# Fitting a nanobody to a DUF2703 protein

The target is a DUF2703 domain-containing protein from Natrialbaceae: MTPETDARAHPNVDVETMSPDAYRTRTLRVDFLFLDRNDCDRCSGTEDSLHRAIDRLAPLFDDLGVEIVVRNVRVETAADARRTRLASSPTIRIDGRDVQPAIDESPCNSCSDLCGGETGVDCRTWLFDGERHSRAPVALLVDALLRAAFSDRWERYGTRERDAETGDPYRLPENLRTFFEATERGQGGENETEPCC

The starting binder is a nanobody: QVQLVETGGGLVQAGGSLRLSCAASGNTSGINAMGWYRQAPGKQRELVAAIKSSNVKIYADSVQGRFTISRDNAKNAVYLQMNSLTPEDTAVYFCNAKRTPSVIGAEDADYWGQGTQVTVSS

Here is the predicted structure of the unmutated complex.
């Protein structure tokens, strides 16, 4: 019979609940939706930003078992726009969620010298760090990719630690008490050797 | 100078499969992405699939779930497995290699293969 007072007993941690499968079988789906136009520098700039963000994160995500798959969605017709529910060009969705659901737009220049003539469609502007941007900043997209991949995992890590005034009193774990008592005996003696741990 | 050689095209019935191969030779250092574009008669060349040196895969929405891109680094080769083919997939397929991070636009710095015909009969 194993004594219940075994000094080596520690709080139970089920190693199986920390399985690598819980961390490794995730595909992050990124959709880049854009109107079919020949001269949209803002769309190209945002697409460049997206790939820069992906390239910065891909090695990390690979280590963590997160695969990134990108889908390019060219919106050619009003029927395409209805099918995809496009609200503004370009749109970036991660697992179907717009990285910035609030829509903000400004006129796109379809011709550099057009004066008094017809303008093209409005293009998406991006709000980041209190400023408007004509192309999505790389940092905005890095932030969105990280949140999409990991945000619900953090909530599984327990509650924030708080001082004792607002919660249960802190109790020094037995293992730590033993360690600190051994350290105090070593410091109070004339022995030069390290106390046991 | 990079040379790209495609193989694996041909005639297949609808619902069938083909596997395209592209081997790169020459100065392949610094290639950021390799992939496949296609061009049907009277249409613009369009991206089909690409794989980045980071292993990130990009697909046109029209082929997502049917086509799979893969890479063999030892052979400097990329492969496109094409399943559930339809006549709308009929085109000349071009291997492409890029040193730039973007894969949507074609640029002068891109390298292209000669193309391989894929024909899907009904």
């Amino acid at each position: 019979m194993t004594p219940e007072t075994d000094a080596r007993a520690h709080p139970n941690v089920d190693v199986e609940t920390m399985s690598p499968d819980a961390y490794r079988t995730r595909t992050l789906r990124v959709d880049f939706l854009f109107l079919d136009r020949n001269d949209c520098d803002r769309c190209s700039g945002t697409e460049d930003s997206l790939h820069r963000a992906i390239d910065r994160l891909a090695p990390l995500f690979d280590d963590l078992g997160v695969e990134i798959v990108v889908r390019n969605v060219r919106v050619e017709t009003a029927a395409d726009a209805r099918r995809t529910r496009l609200a503004s060009s370009p749109t970036i969705r991660i697992d179907g969620r717009d990285v910035q659901p609030a829509i903000d737009e400004s006129p796109c220049n379809s011709c550099s010298d057009l004066c008094g003539g017809e303008t093209g469609v409005d293009c998406r502007t991006w709000l980041f760090d209190g400023e408007r941007h004509s192309r999505a900043p790389v940092a905005l997209l890095v932030d969105a990719l990280l949140r999409a991949a990991f945000s619900d995992r953090w909530e599984r890590y327990g509650t924030r630690e708080r001082d004792a005034e607002t919660g249960d009193p802190y109790r020094l774990p037995e293992n730590l008490r033993t360690f600190f008592e051994a350290t105090e005996r070593g410091q109070g003696g004339e022995n030069e050797t390290e106390p046991c741990c | 100078q990079v040379q790209l050689v495609e193989t694996g095209g041909g005639l297949v019935q609808a619902g069938g499969s083909l596997r395209l191969s592209c081997a790169a030779s020459g100065n392949t250092s610094g290639i950021n992405a390799m992939g496949w574009y296609r061009q049907a008669p009277g249409k613009q060349r369009e991206l089909v699939a690409a794989i980045k040196s980071s292993n990130v895969k990009i697909y046109a929405d029209s082929v997502q779930g049917r086509f799979t891109i893969s890479r063999d680094n030892a052979k400097n080769a990329v492969y496109l497995q094409m399943n559930s083919l339809t006549p709308e997939d009929t085109a000349v397929y071009f291997c492409n290699a890029k040193r730039t991070p973007s894969v949507i636009g074609a640029e002068d710095a891109d390298y292209w293969g000669q193309g391989t015909q894929v024909t899907v009969s009904s």

The site combines a helical face, bearing target Glu47, Asp48, His51 and Asp55, with a strand running from target Glu67 to Arg74. The binder's CDR2 pairs with that strand through the backbones of Lys57 and Tyr59, while CDR3 reaches the helix.

Target residues are marked "target" throughout; all others are the binder's, numbered sequentially rather than by an antibody scheme. Structures and binding changes alike come from computation, with nothing measured in the lab. Each variant is compared with the working design, the best so far, and its edits are discarded unless stated otherwise.

## CDR3 and the helix

Problem. What follows from histidine in place of Ser102 and asparagine in place of Val103?

Solution. Predicted binding is essentially unchanged. Ser102's hydrogen bond to target Glu47 goes, as does Ile104's packing there. His102 finds no steady partner, and Asn103, like the valine, only grazes the helix.

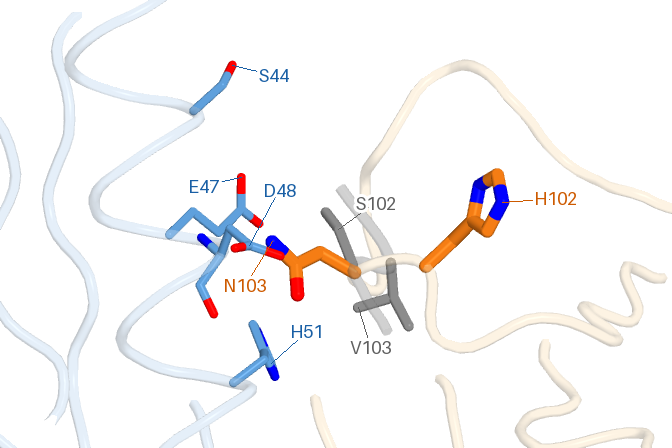
Histidine in place of Ser102 and asparagine in place of Val103 near target Glu47 and Asp48, with old side chains gray, new ones orange and target residues blue. Dashes in these pictures mark polar contacts in a single prediction; only those that persist from model to model count as bonds in the text.

Problem. What about histidine in place of Ser102 with lysine in place of Ile104?

Solution. Again predicted binding holds about level. His102 now lies against target Arg52 and hydrogen-bonds to target Asp55, while Lys104 merely brushes target Asp48. Both positions let go of target Glu47, so gains and losses may cancel.

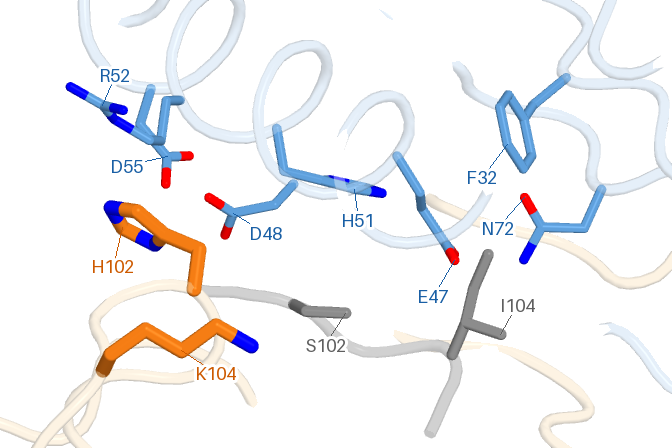
The edits to His102 and Lys104, with target Glu47, Asp48, Arg52 and Asp55.

## CDR2 and the other loops

Problem. How does a variant fare with arginine in place of Ile58 and tyrosine in place of Ile104?

Solution. Predicted binding is greatly reduced, and no reliable complex emerges. Ile58 rests against target His51 and Val70, where a long, charged arginine plausibly fits poorly. The tyrosine, replacing a contact with target Glu47, may contribute.

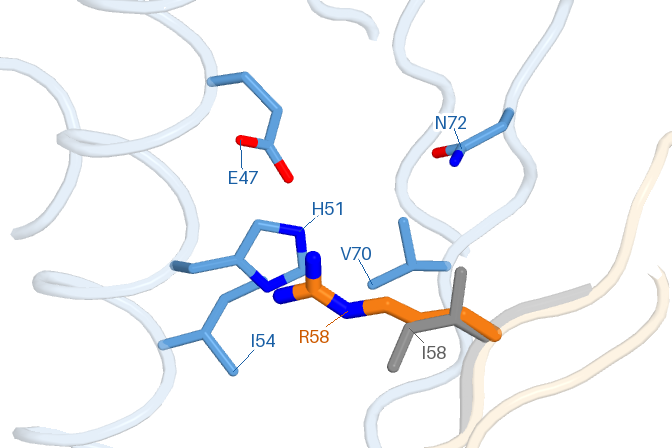
Arginine in place of Ile58, overlaid on the earlier pose near target His51 and Val70.

Problem. What comes of leucine in place of Tyr59 and aspartate in place of Ser102?

Solution. These edits reduce predicted binding. Leu59 keeps the backbone bonds to target Val70 and Asn72 but loses the ring's packing against target Val69. Asp102 no longer bonds to target Glu47, perhaps through charge repulsion, and Lys57's salt bridge to target Glu67 disappears.

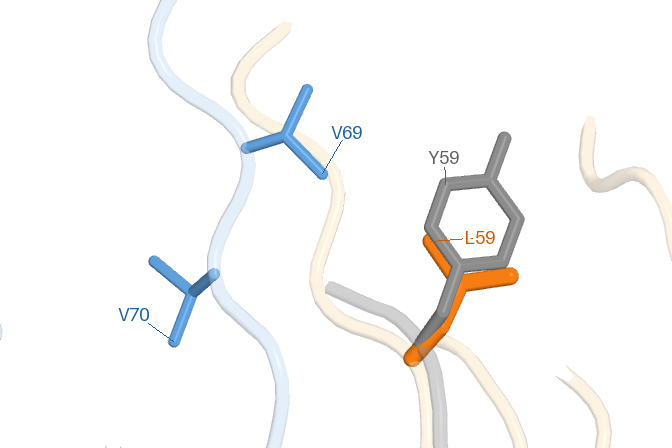
Leucine in place of Tyr59, beside target Val69 and Val70.

Problem. What is the effect of isoleucine in place of Thr28, in CDR1, and glycine in place of Asn55, in CDR2?

Solution. Predicted binding stays about the same. Neither position has a steady contact before or after. Elsewhere, Glu46, Pro101 and Val103 pick up target Arg74, Arg52 and Glu47 respectively, while the Lys57 salt bridge is lost.

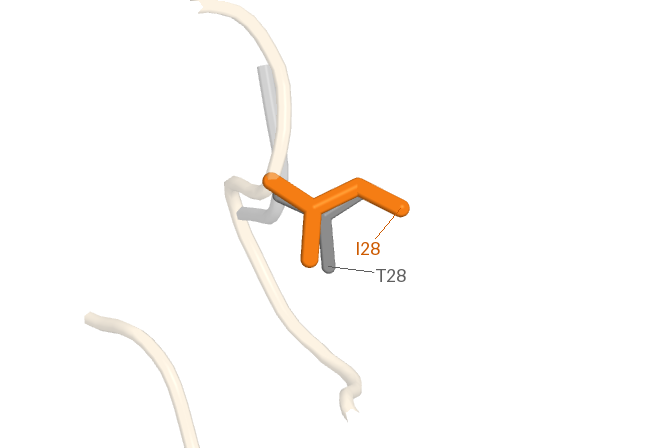
Isoleucine in place of Thr28, with no target residue close enough to draw.

Problem. What happens with phenylalanine in place of Lys52 and valine in place of Tyr59?

Solution. Predicted binding is sharply reduced, leaving the binder's placement uncertain. Phenylalanine cannot reproduce Lys52's salt bridge to target Asp55, and valine offers target Val69 less surface than tyrosine does. Either loss could matter.

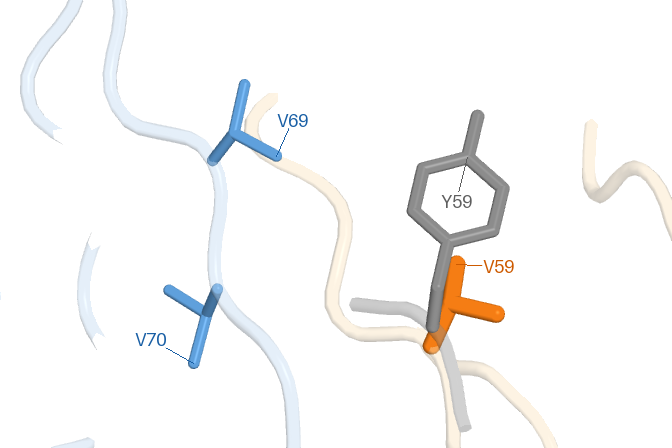
Valine in place of Tyr59, beside target Val69 and Val70.

Problem. How about asparagine in place of Ile58 and glycine in place of Ser102?

Solution. The reduction in predicted binding is large, with no trustworthy structure to inspect. Polar asparagine is probably a poor partner for target Val70, and glycine lacks a hydroxyl to offer target Glu47.

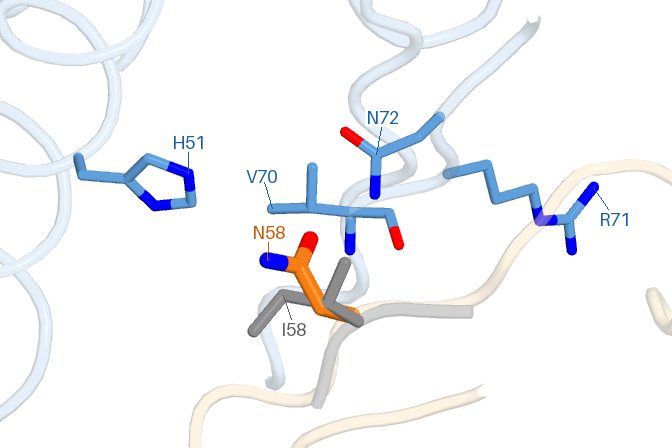
Asparagine in place of Ile58, near target His51 and Val70.

Problem. What results from isoleucine in place of Thr28 and valine in place of Ile58?

Solution. Predicted binding is improved, and this variant becomes the working design. Val58 keeps the hydrophobic contact with target Val70 but withdraws from target His51, and Ile104 gains a backbone hydrogen bond to target Glu47. Since Ile28 has no steady contact, the smaller valine is the likelier cause, though it is not tested alone.

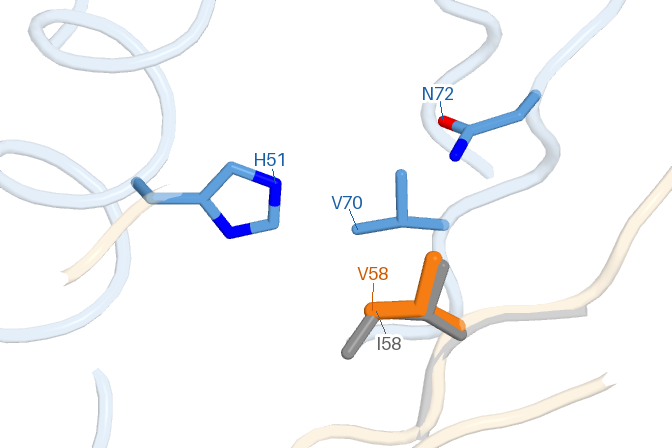
Valine in place of Ile58, near target His51, Val70 and Asn72.

Problem. What follows from aspartate in place of Ser54 and isoleucine in place of Val58?

Solution. Predicted binding is much reduced, and the complex cannot be modelled confidently. Ser54 skims target Asp55 and Ala58, so an aspartate there may be repelled. Restoring isoleucine may also undo the previous gain.

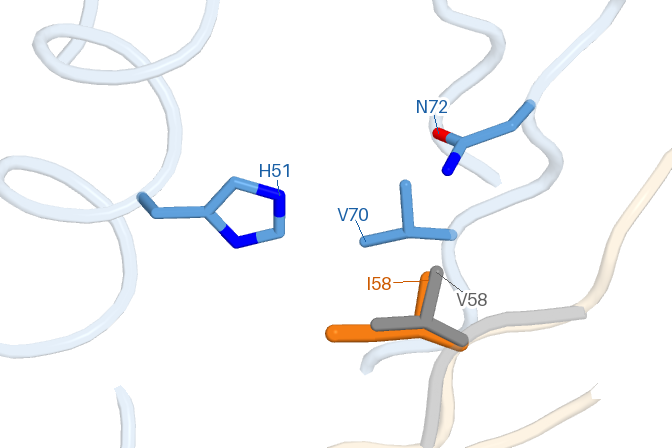
Isoleucine in place of Val58, near target His51 and Val70.

## The helical face between CDR2 and CDR3

Problem. What do histidine in place of Ser102 and serine in place of Gly105 do?

Solution. They improve predicted binding, and both enter the working design. Ser102, by now bonded to the backbone of target Asp48, gives way to a ring that lies against target His51, Arg52 and Asp55 and hydrogen-bonds to the last. Ser105 bonds to target Glu47, which Ile104 releases. His102 brings no gain in earlier variants, so any benefit seems to depend on its surroundings.

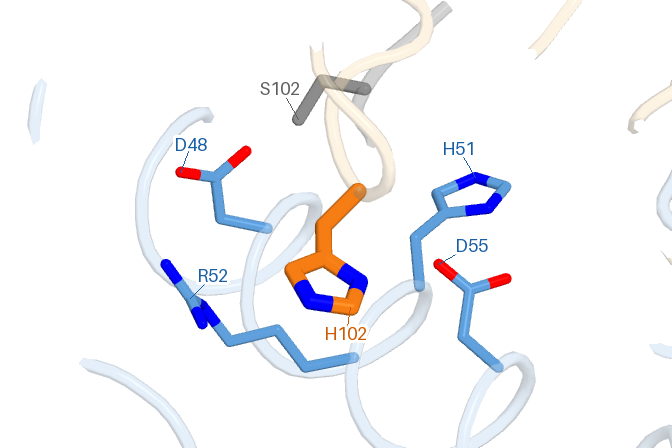
Histidine in place of Ser102 near target His51, Arg52 and Asp55, with the old binder overlaid on the new pose.

Problem. What happens with aspartate in place of both Lys52 and Lys57?

Solution. Predicted binding is greatly reduced, with no dependable pose. The lysines pair with target Asp55 and Glu67 respectively, so reversing their charges probably turns attraction into repulsion.

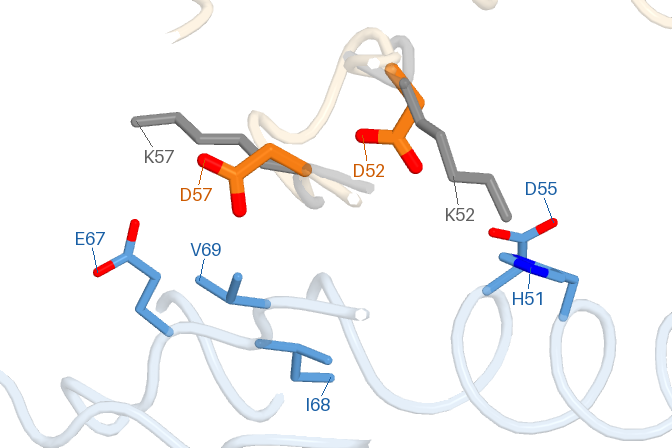
Aspartates in place of Lys52 and Lys57, overlaid on the earlier pose near target Asp55 and Glu67.

Problem. How does a variant fare with isoleucine in place of Val56 and arginine in place of Val103?

Solution. Its predicted binding is reduced. Ile56 adds target Ala58 to valine's contacts with target Ile54 and Ile68, and Arg103 turns a glancing touch of target Asp48 into a salt bridge. Lys57 loses its bridge, but an earlier variant tolerates that, so the contacts do not clearly explain the result.

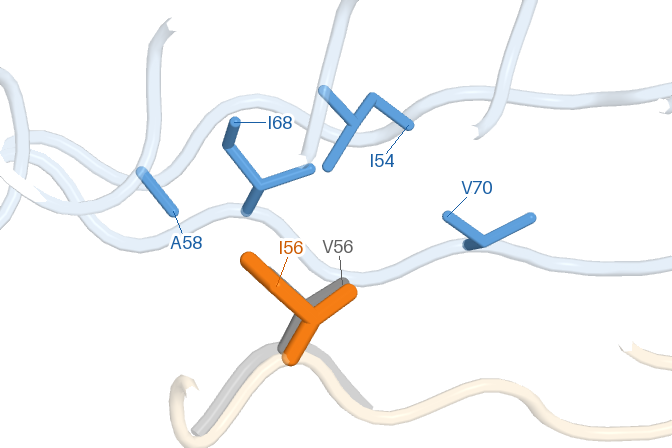
Isoleucine in place of Val56, among target Ile54, Ala58 and Ile68.

Problem. What about aspartate in place of both Ser54 and Ile104?

Solution. A large reduction in predicted binding follows, and the binder has no convincing placement. Both edits bring negative charge toward an acidic helix, a likely source of repulsion, and one removes the side chain resting on target His51.

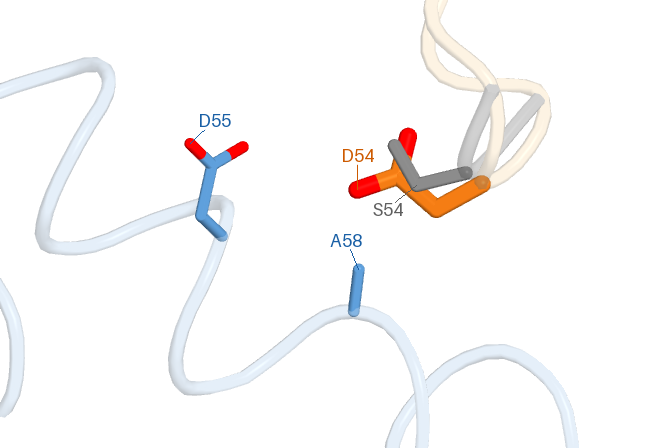
Aspartate in place of Ser54, near target Asp55 and Ala58.

Problem. What comes of arginine in place of Lys52 and threonine in place of Val58?

Solution. Predicted binding is sharply reduced. Yet Arg52 still pairs with target Asp55, Thr58 still meets target Val70, and Ser54 gains a hydrogen bond to target Asp55. Position 52's hydrogen bond to target His51 and the Lys57 bridge are lost. Burying threonine's hydroxyl may be costly, but the contacts hardly explain so large a drop.

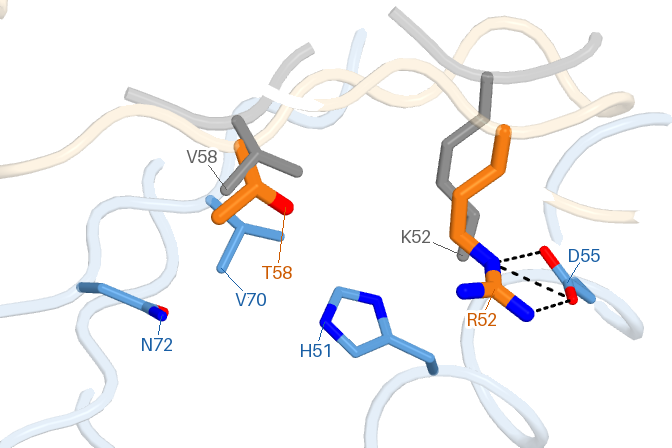
The edits to Arg52 and Thr58, with target His51, Asp55 and Val70.

Problem. What is the effect of glutamate in place of Lys52 and aspartate in place of Ser105?

Solution. The pair greatly reduces predicted binding and yields no reliable complex. The partners of target Asp55 and Glu47 both become acids, which those carboxylates probably repel.

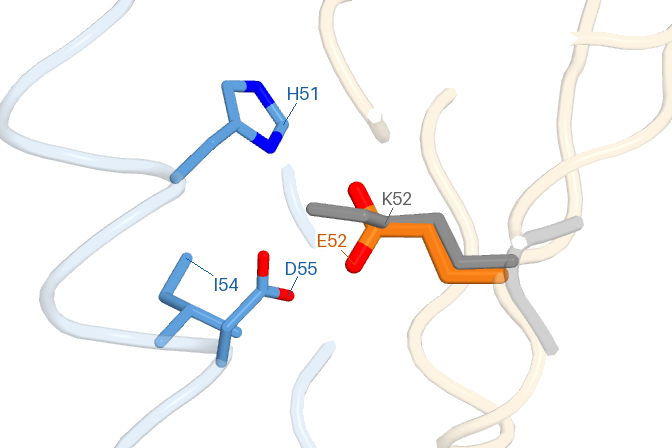
Glutamate in place of Lys52, near target His51 and Asp55.

## The CDR3 tip and the paired strand

Problem. What results from asparagine in place of Val103 and phenylalanine in place of Ile104?

Solution. Predicted binding is improved, so the working design takes both edits. Where valine only grazed target Asp48, Asn103 settles against target Glu47. Phe104 adds a backbone hydrogen bond to that glutamate and keeps the contact with target His51, which may suit an aromatic ring. His102 packs less against target Asp55, but Leu47 meets target Asn72, Lys52 leans on target His51, and Lys57's backbone bonds to target Ile68, suggesting a closer overall fit.

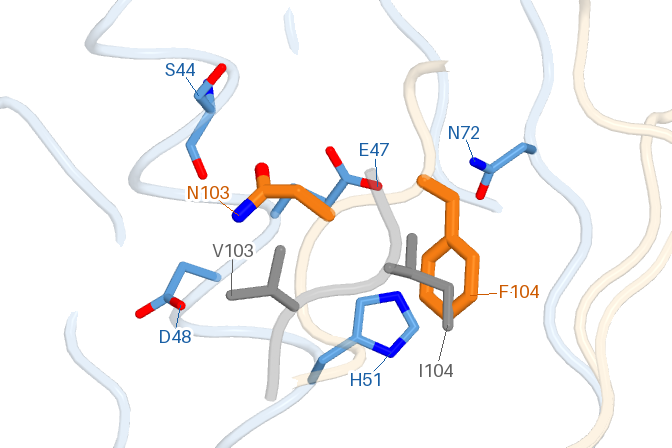
The edits to Asn103 and Phe104, with target Glu47, Asp48 and His51.

Problem. What happens with serine in place of His102 and proline in place of Asn103?

Solution. Predicted binding is much reduced. Histidine's hydrogen bonds to target Asp48 and Asp55 and its helix packing vanish, leaving serine scarcely in contact. Pro103 still meets target Glu47 but may constrain the loop, and the contacts just gained by Leu47, Lys52 and Lys57 disappear.

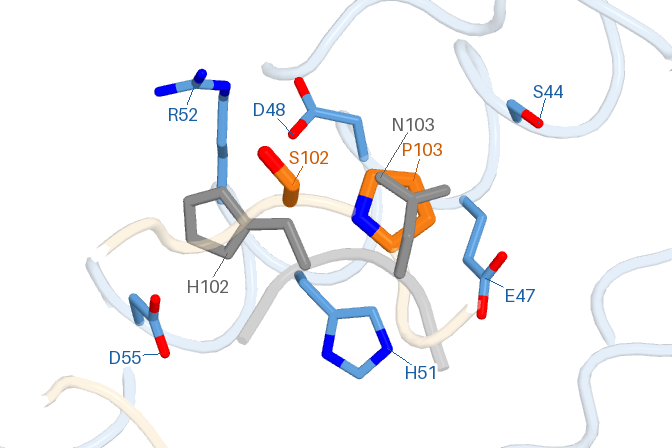
The edits to Ser102 and Pro103, with target Glu47, Asp48 and Asp55.

Problem. What follows from isoleucine in place of Lys57 and serine in place of His102?

Solution. This variant reduces predicted binding. Ile57 retains backbone pairing with target Val70 but loses target Ile68 and the bridge to target Glu67. Ser102 holds only target Asp48, apparently too short to span the helix as histidine does. Either edit may be responsible.

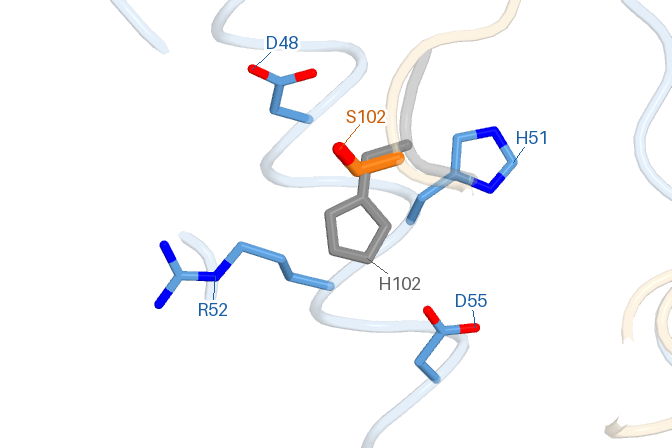
Serine in place of His102, near target Asp48, His51, Arg52 and Asp55.

## The whole interface

The best design carries Ile28, Val58, His102, Asn103, Phe104 and Ser105, and its predicted binding is greatly improved over the start, with a confidently modelled interface.

Its sequence is: QVQLVETGGGLVQAGGSLRLSCAASGNISGINAMGWYRQAPGKQRELVAAIKSSNVKVYADSVQGRFTISRDNAKNAVYLQMNSLTPEDTAVYFCNAKRTPHNFSAEDADYWGQGTQVTVSS

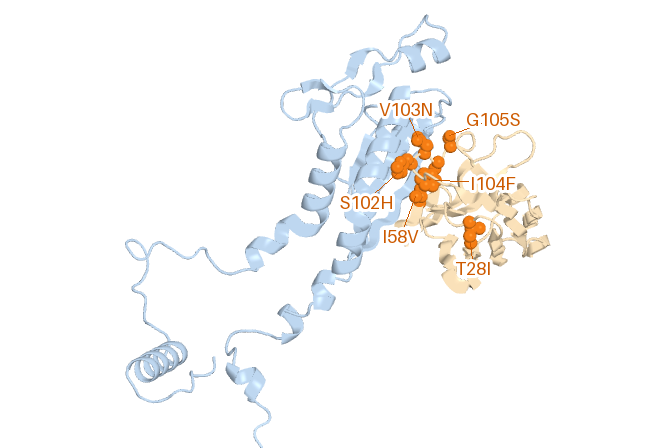
The final complex, with the target pale blue, the binder pale orange and side chains that differ from the start as orange spheres.

Along the target strand, the predictions favor backbone pairing through Lys57 and Tyr59, with a positive charge for target Glu67 and a ring over target Val69. Small hydrophobic side chains suit positions 56 and 58. Framework residues Glu46, Leu47, Asp61 and Gln64 extend the interface, the acids pairing with target Arg74 and Arg83, though no edit tests them.

On the helix, they favor lysine at 52 for target Asp55, together with a CDR3 combining a hydrogen-bonding histidine at 102, small polar residues at 103 and 105, and an aromatic ring at 104 against target His51. They disfavor acids facing this helix, polar or charged residues at 58, and replacing Lys52, even with arginine. Because the edits come in pairs, each single-position preference remains an inference.